# Fitting a helical minibinder to endoribonuclease YbeY

How can a small protein cover exposed aromatic rings and prolines while accommodating the acidic side chains beside them? This site on endoribonuclease YbeY from Alphaproteobacteria posed that problem: nonpolar groups gain from being buried, whereas charged groups pay for leaving water.

Target sequence: MLDIDISLEAGDWGDESALLAIARAAAEATLEQFDFADDQASELSLLFTDDAHIQALNAQWRSKDKPTNVLSFPAFDIGSEEELPPMLGDIVLARETILREAALENKPLEHHLTHLIVHGLLHLLGFDHETEDEAEEMEALERVVLAKLAIPDPYD

Starting binder, 89 residues: NREIVINFLRQKLERYLRRLAKQIEEYREAKADGNVSREERQKLLRRVIQYLKAIYKILVELYEITGDDNVLEMMVQIADLIQEFRREQ

Predicted starting complex, target first:
Amino acid sequence: MLDIDISLEAGDWGDESALLAIARAAAEATLEQFDFADDQASELSLLFTDDAHIQALNAQWRSKDKPTNVLSFPAFDIGSEEELPPMLGDIVLARETILREAALENKPLEHHLTHLIVHGLLHLLGFDHETEDEAEEMEALERVVLAKLAIPDPYD
Amino acid sequence: NREIVINFLRQKLERYLRRLAKQIEEYREAKADGNVSREERQKLLRRVIQYLKAIYKILVELYEITGDDNVLEMMVQIADLIQEFRREQ
Repeated sequence: MLDIDISLEAGDWGDESALLAIARAAAEATLEQFDFADDQASELSLLFTDDAHIQALNAQWRSKDKPTNVLSFPAFDIGSEEELPPMLGDIVLARETILREAALENKPLEHHLTHLIVHGLLHLLGFDHETEDEAEEMEALERVVLAKLAIPDPYD
Repeated sequence: NREIVINFLRQKLERYLRRLAKQIEEYREAKADGNVSREERQKLLRRVIQYLKAIYKILVELYEITGDDNVLEMMVQIADLIQEFRREQ
């Protein structure tokens, strides 16, 4: 079971309950890909913010002084590979960048936001895309999760 | 900038402290319950220690940016709590 905290830090993100519904759908579909025990409990924080705020975080922890769409901050460096960590960490989302990307790719904001939450959650679960093999594995999982949510393949 | 980063860390610290309190409560309830196995109590204890270590890391980052002696004082308190819970393992 995943306890999800939503923080509306900056930007006009609209209705918090709608954001929570999106986040729950993304998280449940993602966790279904793994054989975690039903009695394992974990927590997740989603911080909805803007380009200016995420840029400061990107500069501080990624050495890139520019906005980005999503940043993931795992809670623990070391965790049990067999168990879900008690806290996954934080996913930070930037409104303007995400809106621009959704418009450029002609996709609903809800679909793009769902994909980015799935992407960020996979990072919190230890997936990466530094190599071509890692990227292919991560993208394959994203496609499976999004298909369960009736969201078109974002890599098409 | 620096103020945004400090606020991010302070809000994160507040959330993790709240979660630690819930985790400690769950551990104490399990310790008092005769029906909870030693293995289950040890899992809950390890989770308390994991949260304490995560909070310590947040405090280290905050101290590196702020130099605030109150943050350093909190780091000492968290380290003491880690030792106290480790003695129960």

All structures here were computed rather than measured, as was every verdict on whether binding grew, shrank or held. Each step made substitutions in the parent sequence, meaning the best binder up to that point.

## Step 1: Isoleucine 4 to leucine, lysine 12 to arginine, arginine 47 to lysine

The binder's Ile4 rested against target His53 and Ala56, its Lys12 formed a salt bridge with target Asp90, and its Arg47 touched target Pro86.

The substitutions were predicted to be tolerated, with no clear gain, and were not kept. Those contacts all survived. Binder Arg12 added hydrogen bonds to the target backbone at Phe73 and Pro74, apparently without net benefit here.

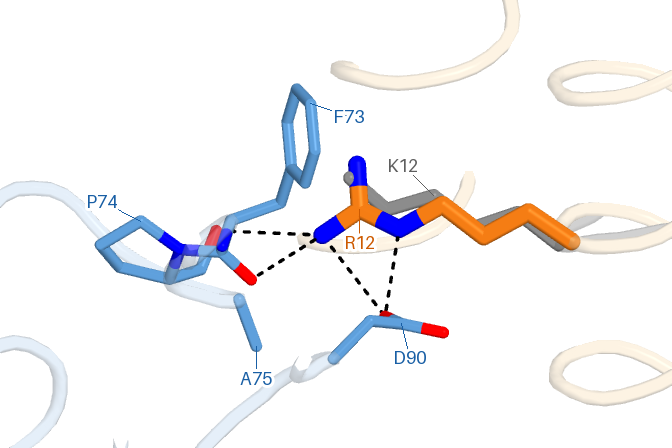
Lysine 12 to arginine, with the old side chain in gray, the new one in orange, and target Phe73, Pro74, Ala75 and Asp90 in blue. The close-ups each come from a single predicted structure, whose polar contacts are dashed; the description keeps to bonds found in a majority of the models.

## Step 2: Arginine 15 to serine, tyrosine 16 to phenylalanine, arginine 47 to valine

Binder Arg15 paired with target Asp90, Tyr16 lay against target Ala75 and Met87, and Arg47 met target Pro86.

This variant was a better predicted binder and became the parent sequence. Its Ser15 gave up the salt bridge, while Phe16 and Val47 kept their predecessors' partners. Less polar side chains may have suited those nonpolar partners, though no single substitution could be credited.

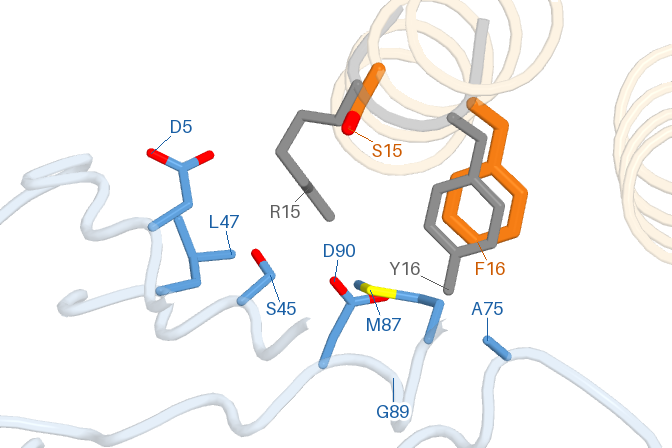
Tyrosine 16 to phenylalanine and arginine 15 to serine, near target Ala75, Met87 and Asp90.

## Step 3: Asparagine 7 to leucine, phenylalanine 8 to asparagine, leucine 9 to lysine

Binder Asn7 had no lasting contact, but Phe8 nestled among target Leu47, Leu57, Trp61 and Phe73, and Leu9 also touched that tryptophan.

Predicted binding was far weaker, and the variant was discarded. It could not be placed reliably on the target, probably because polar groups had replaced two side chains covering a hydrophobic patch.

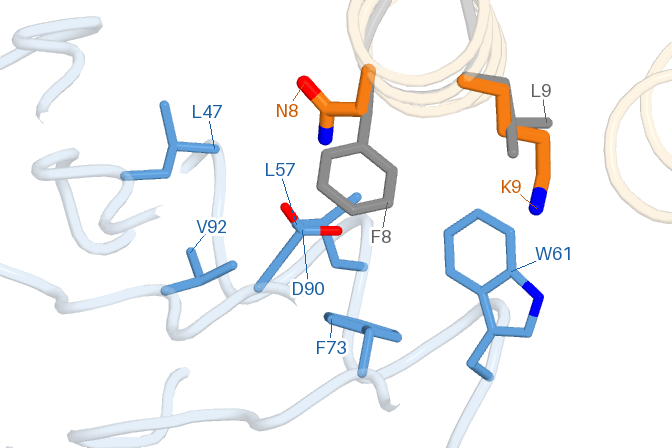
Phenylalanine 8 to asparagine and leucine 9 to lysine, overlaid on the parent's pose beside target Leu47, Leu57, Trp61 and Phe73.

## Step 4: Glutamine 11 to asparagine, tyrosine 51 to phenylalanine, glutamate 61 to tryptophan

Binder Gln11 grazed target Glu9, Tyr51 touched target Phe76, and Glu61 leaned on target Trp61.

Expected affinity hardly moved, so the parent sequence stayed. Binder Phe51 additionally reached target Pro86 and Met87, but binder Gln50 lost that proline, perhaps offsetting the gain. The other replacements found no new partners.

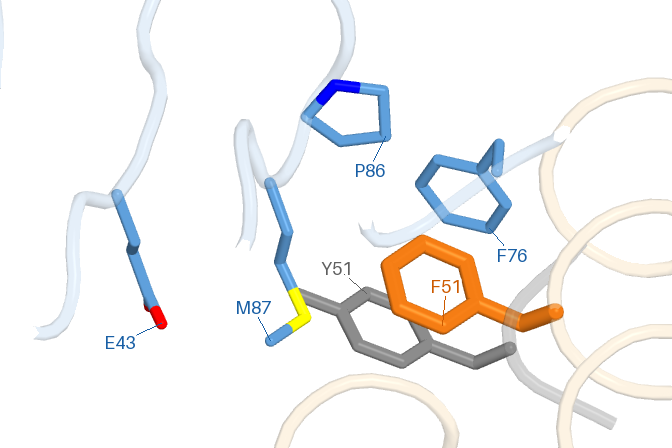
Tyrosine 51 to phenylalanine, with target Phe76, Pro86 and Met87.

## Step 5: Lysine 12 to glutamate, phenylalanine 16 to glutamate, lysine 57 to arginine

Binder Lys12 and Lys57 formed salt bridges with target Asp90 and Asp77, respectively, while binder Phe16 covered target Ala75 and Met87.

The combination was predicted to be severely damaging and was dropped. No trustworthy bound arrangement emerged. The new glutamates plausibly repelled target Asp90 while sacrificing a salt bridge and a nonpolar contact.

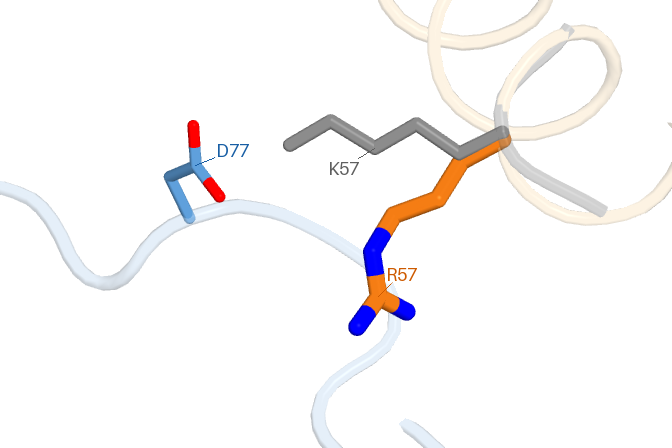
Lysine 57 to arginine, overlaid on the parent's pose beside target Asp77.

## Step 6: Glutamine 11 to histidine, phenylalanine 16 to isoleucine, glutamine 50 to valine

Binder Gln11 brushed target Glu9, Phe16 spanned target Ala75 and Met87, and Gln50 touched target Phe76 and Pro86.

The result was a poorer predicted binder and was set aside. Its His11 hydrogen-bonded to target Ser45 and Asp90, but Ile16 lost target Ala75 and Val50 lost target Pro86. Reduced packing may have outweighed the new bonds.

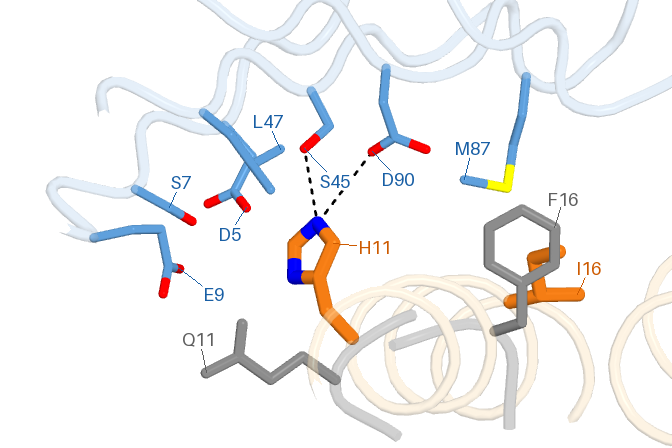
Glutamine 11 to histidine and phenylalanine 16 to isoleucine, near target Ser45, Leu47, Met87 and Asp90.

## Step 7: Phenylalanine 8 to tyrosine, tyrosine 51 to leucine, glutamate 61 to phenylalanine

Binder Phe8 occupied the hydrophobic patch, with Tyr51 against target Phe76 and Glu61 against target Trp61.

These substitutions were expected to reduce affinity and were not adopted. Binder Tyr8 held the patch and hydrogen-bonded to target Asp90, and Leu51 kept its partner, but Phe61 only skimmed target Trp61. Binder Val5 and Gln50 also lost contacts, suggesting a looser overall fit.

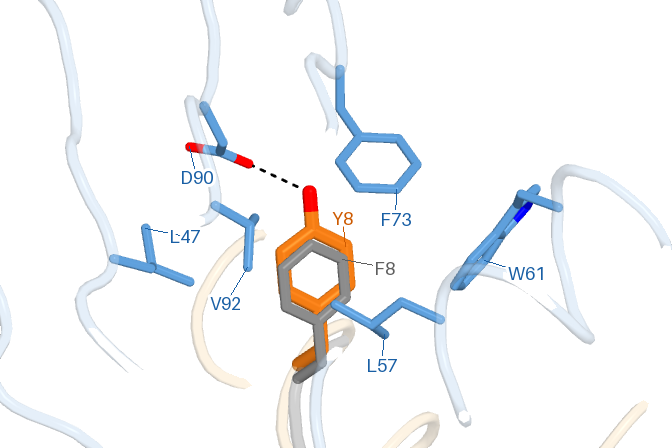
Phenylalanine 8 to tyrosine, among target Leu47, Leu57, Trp61, Phe73 and Asp90.

## Step 8: Isoleucine 4 to glutamate, alanine 54 to methionine, glutamate 61 to leucine

Binder Ile4 contacted target His53 and Ala56, Ala54 abutted target Phe76, and Glu61 met target Trp61.

Predicted binding was much weaker, leaving the parent sequence in place. With no dependable model of the complex, the cause stayed uncertain. A charge at binder position 4 or crowding at 54 could each have contributed.

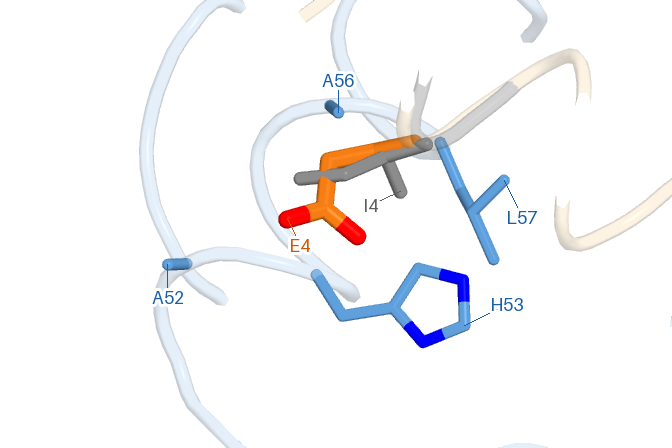
Isoleucine 4 to glutamate, beside target His53 and Ala56.

## Step 9: Leucine 9 to isoleucine, tyrosine 51 to phenylalanine

Binder Leu9 lay against target Trp61, and Tyr51 against target Phe76.

The pair was predicted to be tolerated but was not carried forward. Binder Ile9 kept its partner and Phe51 again added target Pro86 and Met87, while binder Lys12 lost its salt bridge. Gains and losses seemed to balance.

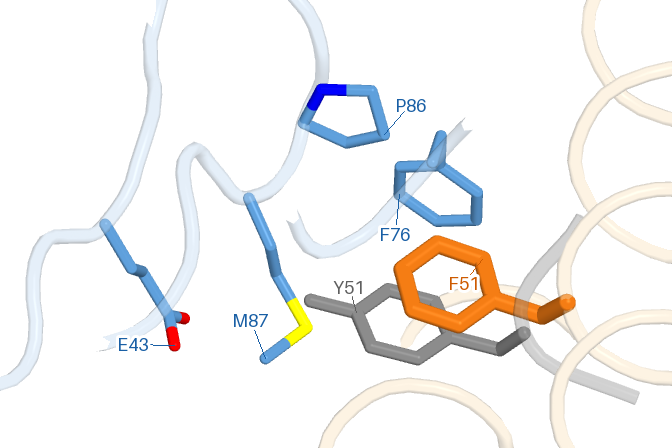
Tyrosine 51 to phenylalanine, facing target Phe76, Pro86 and Met87.

## Step 10: Lysine 12 to arginine, arginine 19 to glycine, glutamine 23 to tryptophan

Binder Lys12 paired with target Asp90. Binder Arg19 formed a salt bridge with target Glu43 and touched target Met87, while Gln23 had no regular partner.

Predicted binding was stronger, and all three substitutions entered the parent sequence. Binder Arg12 kept the salt bridge and hydrogen-bonded to the target backbone at Phe73 and Pro74. Binder Gly19 made no lasting contact, but Trp23 reached target Pro86. Since the same arginine brought no clear gain in step 1, the other substitutions or the changed surroundings probably mattered.

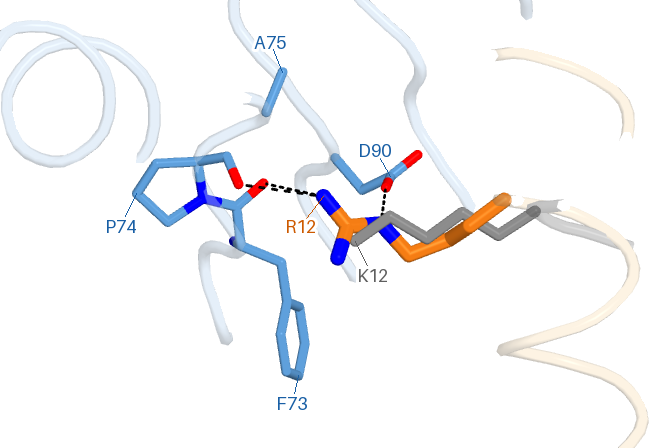
Lysine 12 to arginine, with target Phe73, Pro74 and Asp90.

## Step 11: Isoleucine 4 to leucine, leucine 9 to lysine, glutamine 50 to lysine

Binder Ile4 touched target His53 and Ala56, Leu9 met target Trp61, and Gln50 met target Phe76.

This was a far poorer predicted binder and was rejected. Its Lys50 gained a salt bridge to target Glu81, but Leu4 lost target Ala56. Target Trp61 scarcely met binder Lys9 and parted from binder Val5 and Phe8. Lysine at position 9, shared with step 3, was the likeliest culprit.

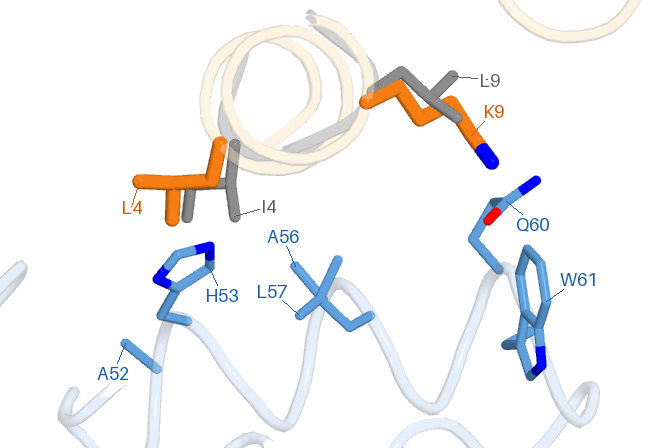
Isoleucine 4 to leucine and leucine 9 to lysine, near target His53, Ala56 and Trp61.

## Step 12: Glutamate 14 to proline, valine 47 to tryptophan

Binder Glu14 made no persistent contact, and Val47 touched target Pro86.

The pair was predicted to be advantageous and joined the parent sequence. Binder Trp47 spread across target Phe76, Ile78, Pro85 and Pro86 and hydrogen-bonded to target Glu83. Its broad indole ring probably drove the gain, although it was never tested alone. Binder Pro14 did not engage the target, and proline usually strains a helix.

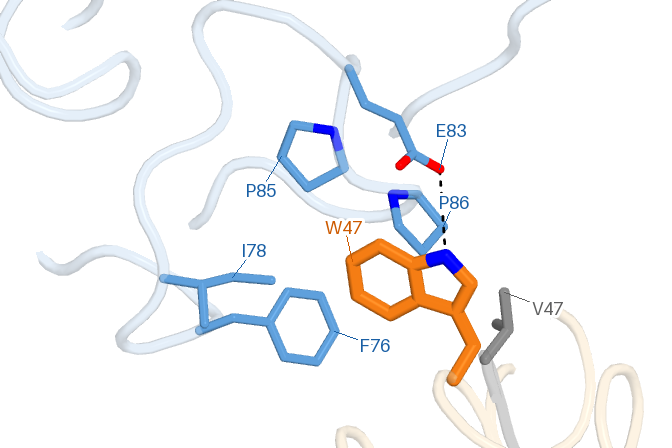
Valine 47 to tryptophan, against target Phe76, Ile78, Glu83, Pro85 and Pro86.

## Step 13: Asparagine 1 to serine, phenylalanine 16 to tyrosine, leucine 20 to phenylalanine

Binder Asn1 touched target Ala56, Phe16 covered target Ala75 and Met87, and Leu20 lacked a stable partner.

The set was expected to reduce affinity and was abandoned. Binder Ser1 only grazed target Ala56, Phe20 found no partner, and Tyr16 preserved the ring's contacts. Binder Arg12 lost its hydrogen bonds to the target backbone, a possible cause.

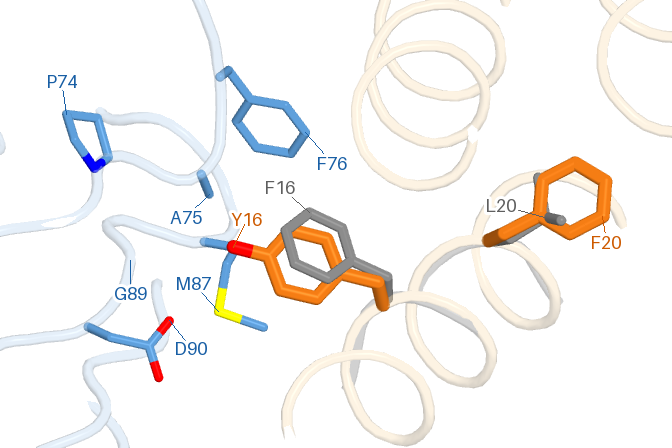
Phenylalanine 16 to tyrosine and leucine 20 to phenylalanine, with target Pro74, Ala75 and Met87.

## Step 14: Phenylalanine 16 to tyrosine, lysine 43 to arginine, arginine 86 to glutamate

Of these binder residues, only Phe16 consistently touched the target, at Ala75 and Met87.

Predicted binding was weaker, so the parent sequence stood. Binder Tyr16 kept those contacts and Arg43 gained a salt bridge to target Glu83. However, binder Arg12 again lost its bond to target Phe73, hinting that the added hydroxyl disturbed it.

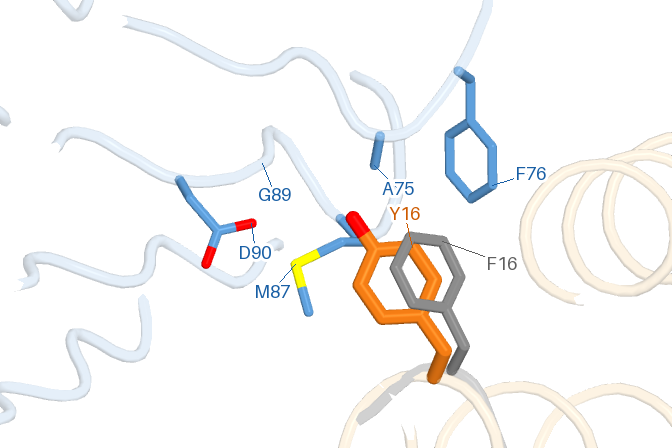
Phenylalanine 16 to tyrosine, beside target Ala75 and Met87.

## Step 15: Arginine 10 to glutamate, phenylalanine 16 to tyrosine, glutamate 61 to aspartate

Binder Arg10 had no steady partner, Phe16 sat on target Ala75 and Met87, and Glu61 touched and hydrogen-bonded to target Trp61.

The substitutions were predicted to be damaging and were left behind. Binder Asp61 preserved those interactions and Tyr16 hydrogen-bonded to target Asp90, yet binder Arg12 lost its backbone bonds. The recurring pattern implicated tyrosine, though only in this setting, since it had coexisted with those bonds in step 1.

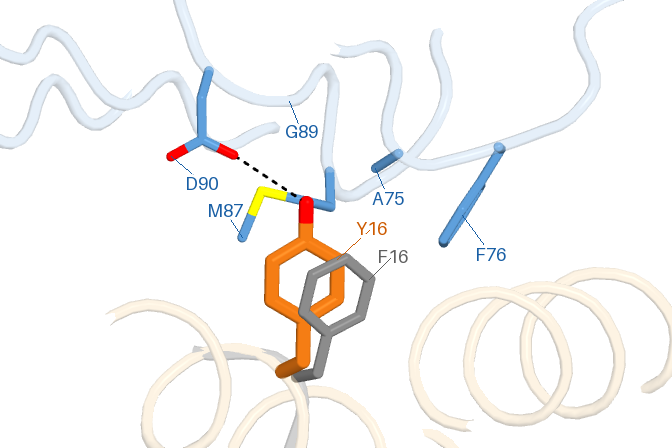
Phenylalanine 16 to tyrosine, near target Ala75, Met87 and Asp90.

## Step 16: Asparagine 1 to serine, lysine 22 to glutamate, glutamate 61 to aspartate

Binder Asn1 met target Ala56, Glu61 engaged target Trp61, and Lys22 made no lasting contact.

Predicted binding was essentially unchanged, and the parent sequence was retained. Binder Ser1 and Asp61 made only glancing contacts, while binder Arg18 gained a salt bridge to target Glu43. The faded contacts were perhaps minor, or compensated.

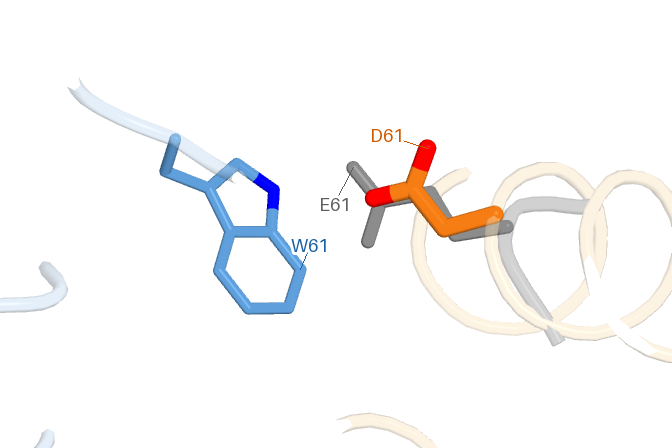
Glutamate 61 to aspartate, beside target Trp61.

## Step 17: Lysine 43 to arginine, tyrosine 51 to phenylalanine

Binder Lys43 lacked a regular partner, while Tyr51 by now touched target Phe76, Pro86 and Met87.

The pair was predicted to be tolerated and did not displace the parent sequence. Binder Phe51 kept the same partners, suggesting a dispensable hydroxyl. Binder Arg43 formed a salt bridge with target Glu83, to little apparent effect.

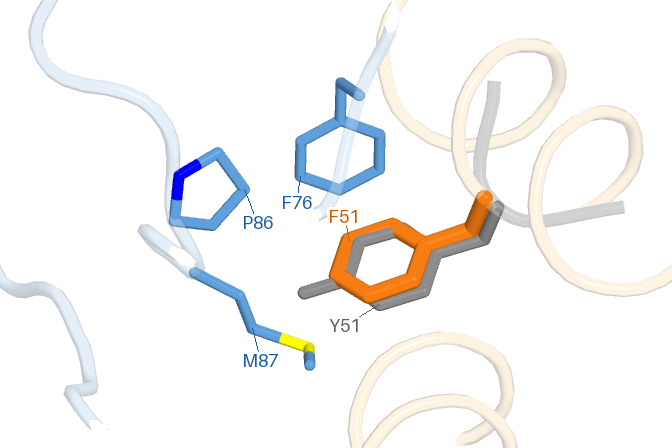
Tyrosine 51 to phenylalanine, against target Phe76, Pro86 and Met87.

## The final design and what this target wants

The best design came from step 12 and included the substitutions of steps 2 and 10. It was a far better predicted binder than the start, with a confidently modelled interface.

Final sequence: NREIVINFLRQRLPSFLRGLAKWIEEYREAKADGNVSREERQKLLRWVIQYLKAIYKILVELYEITGDDNVLEMMVQIADLIQEFRREQ

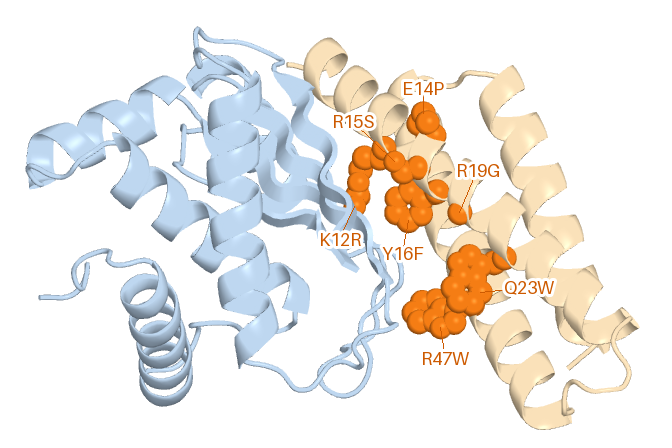
The final complex, with the target in pale blue, the binder in pale orange and side chains that differ from the start as orange spheres.

The predictions favored covering two nonpolar regions. At one, the binder's first helix laid hydrophobic Ile4, Val5, Phe8 and Leu9 along the target helix bearing His53, Ala56 and Trp61. At the other, aromatic binder residues Phe16, Trp23, Trp47 and Tyr51 gathered around the target loop from Ala75 to Met87, with phenylalanine serving about equally at 51. Between them, binder Arg12 engaged target Asp90 and the nearby backbone.

Because substitutions came in groups, the warnings remained inferences. The predictions disfavored charged or small polar residues at binder positions 4, 8 and 9, acids at 12 and 16, and isoleucine or tyrosine in place of Phe16. Extra salt bridges and hydrogen bonds brought no dependable reward. The favored designs kept the hydrophobic patch covered and extended aromatic contact across the target loop.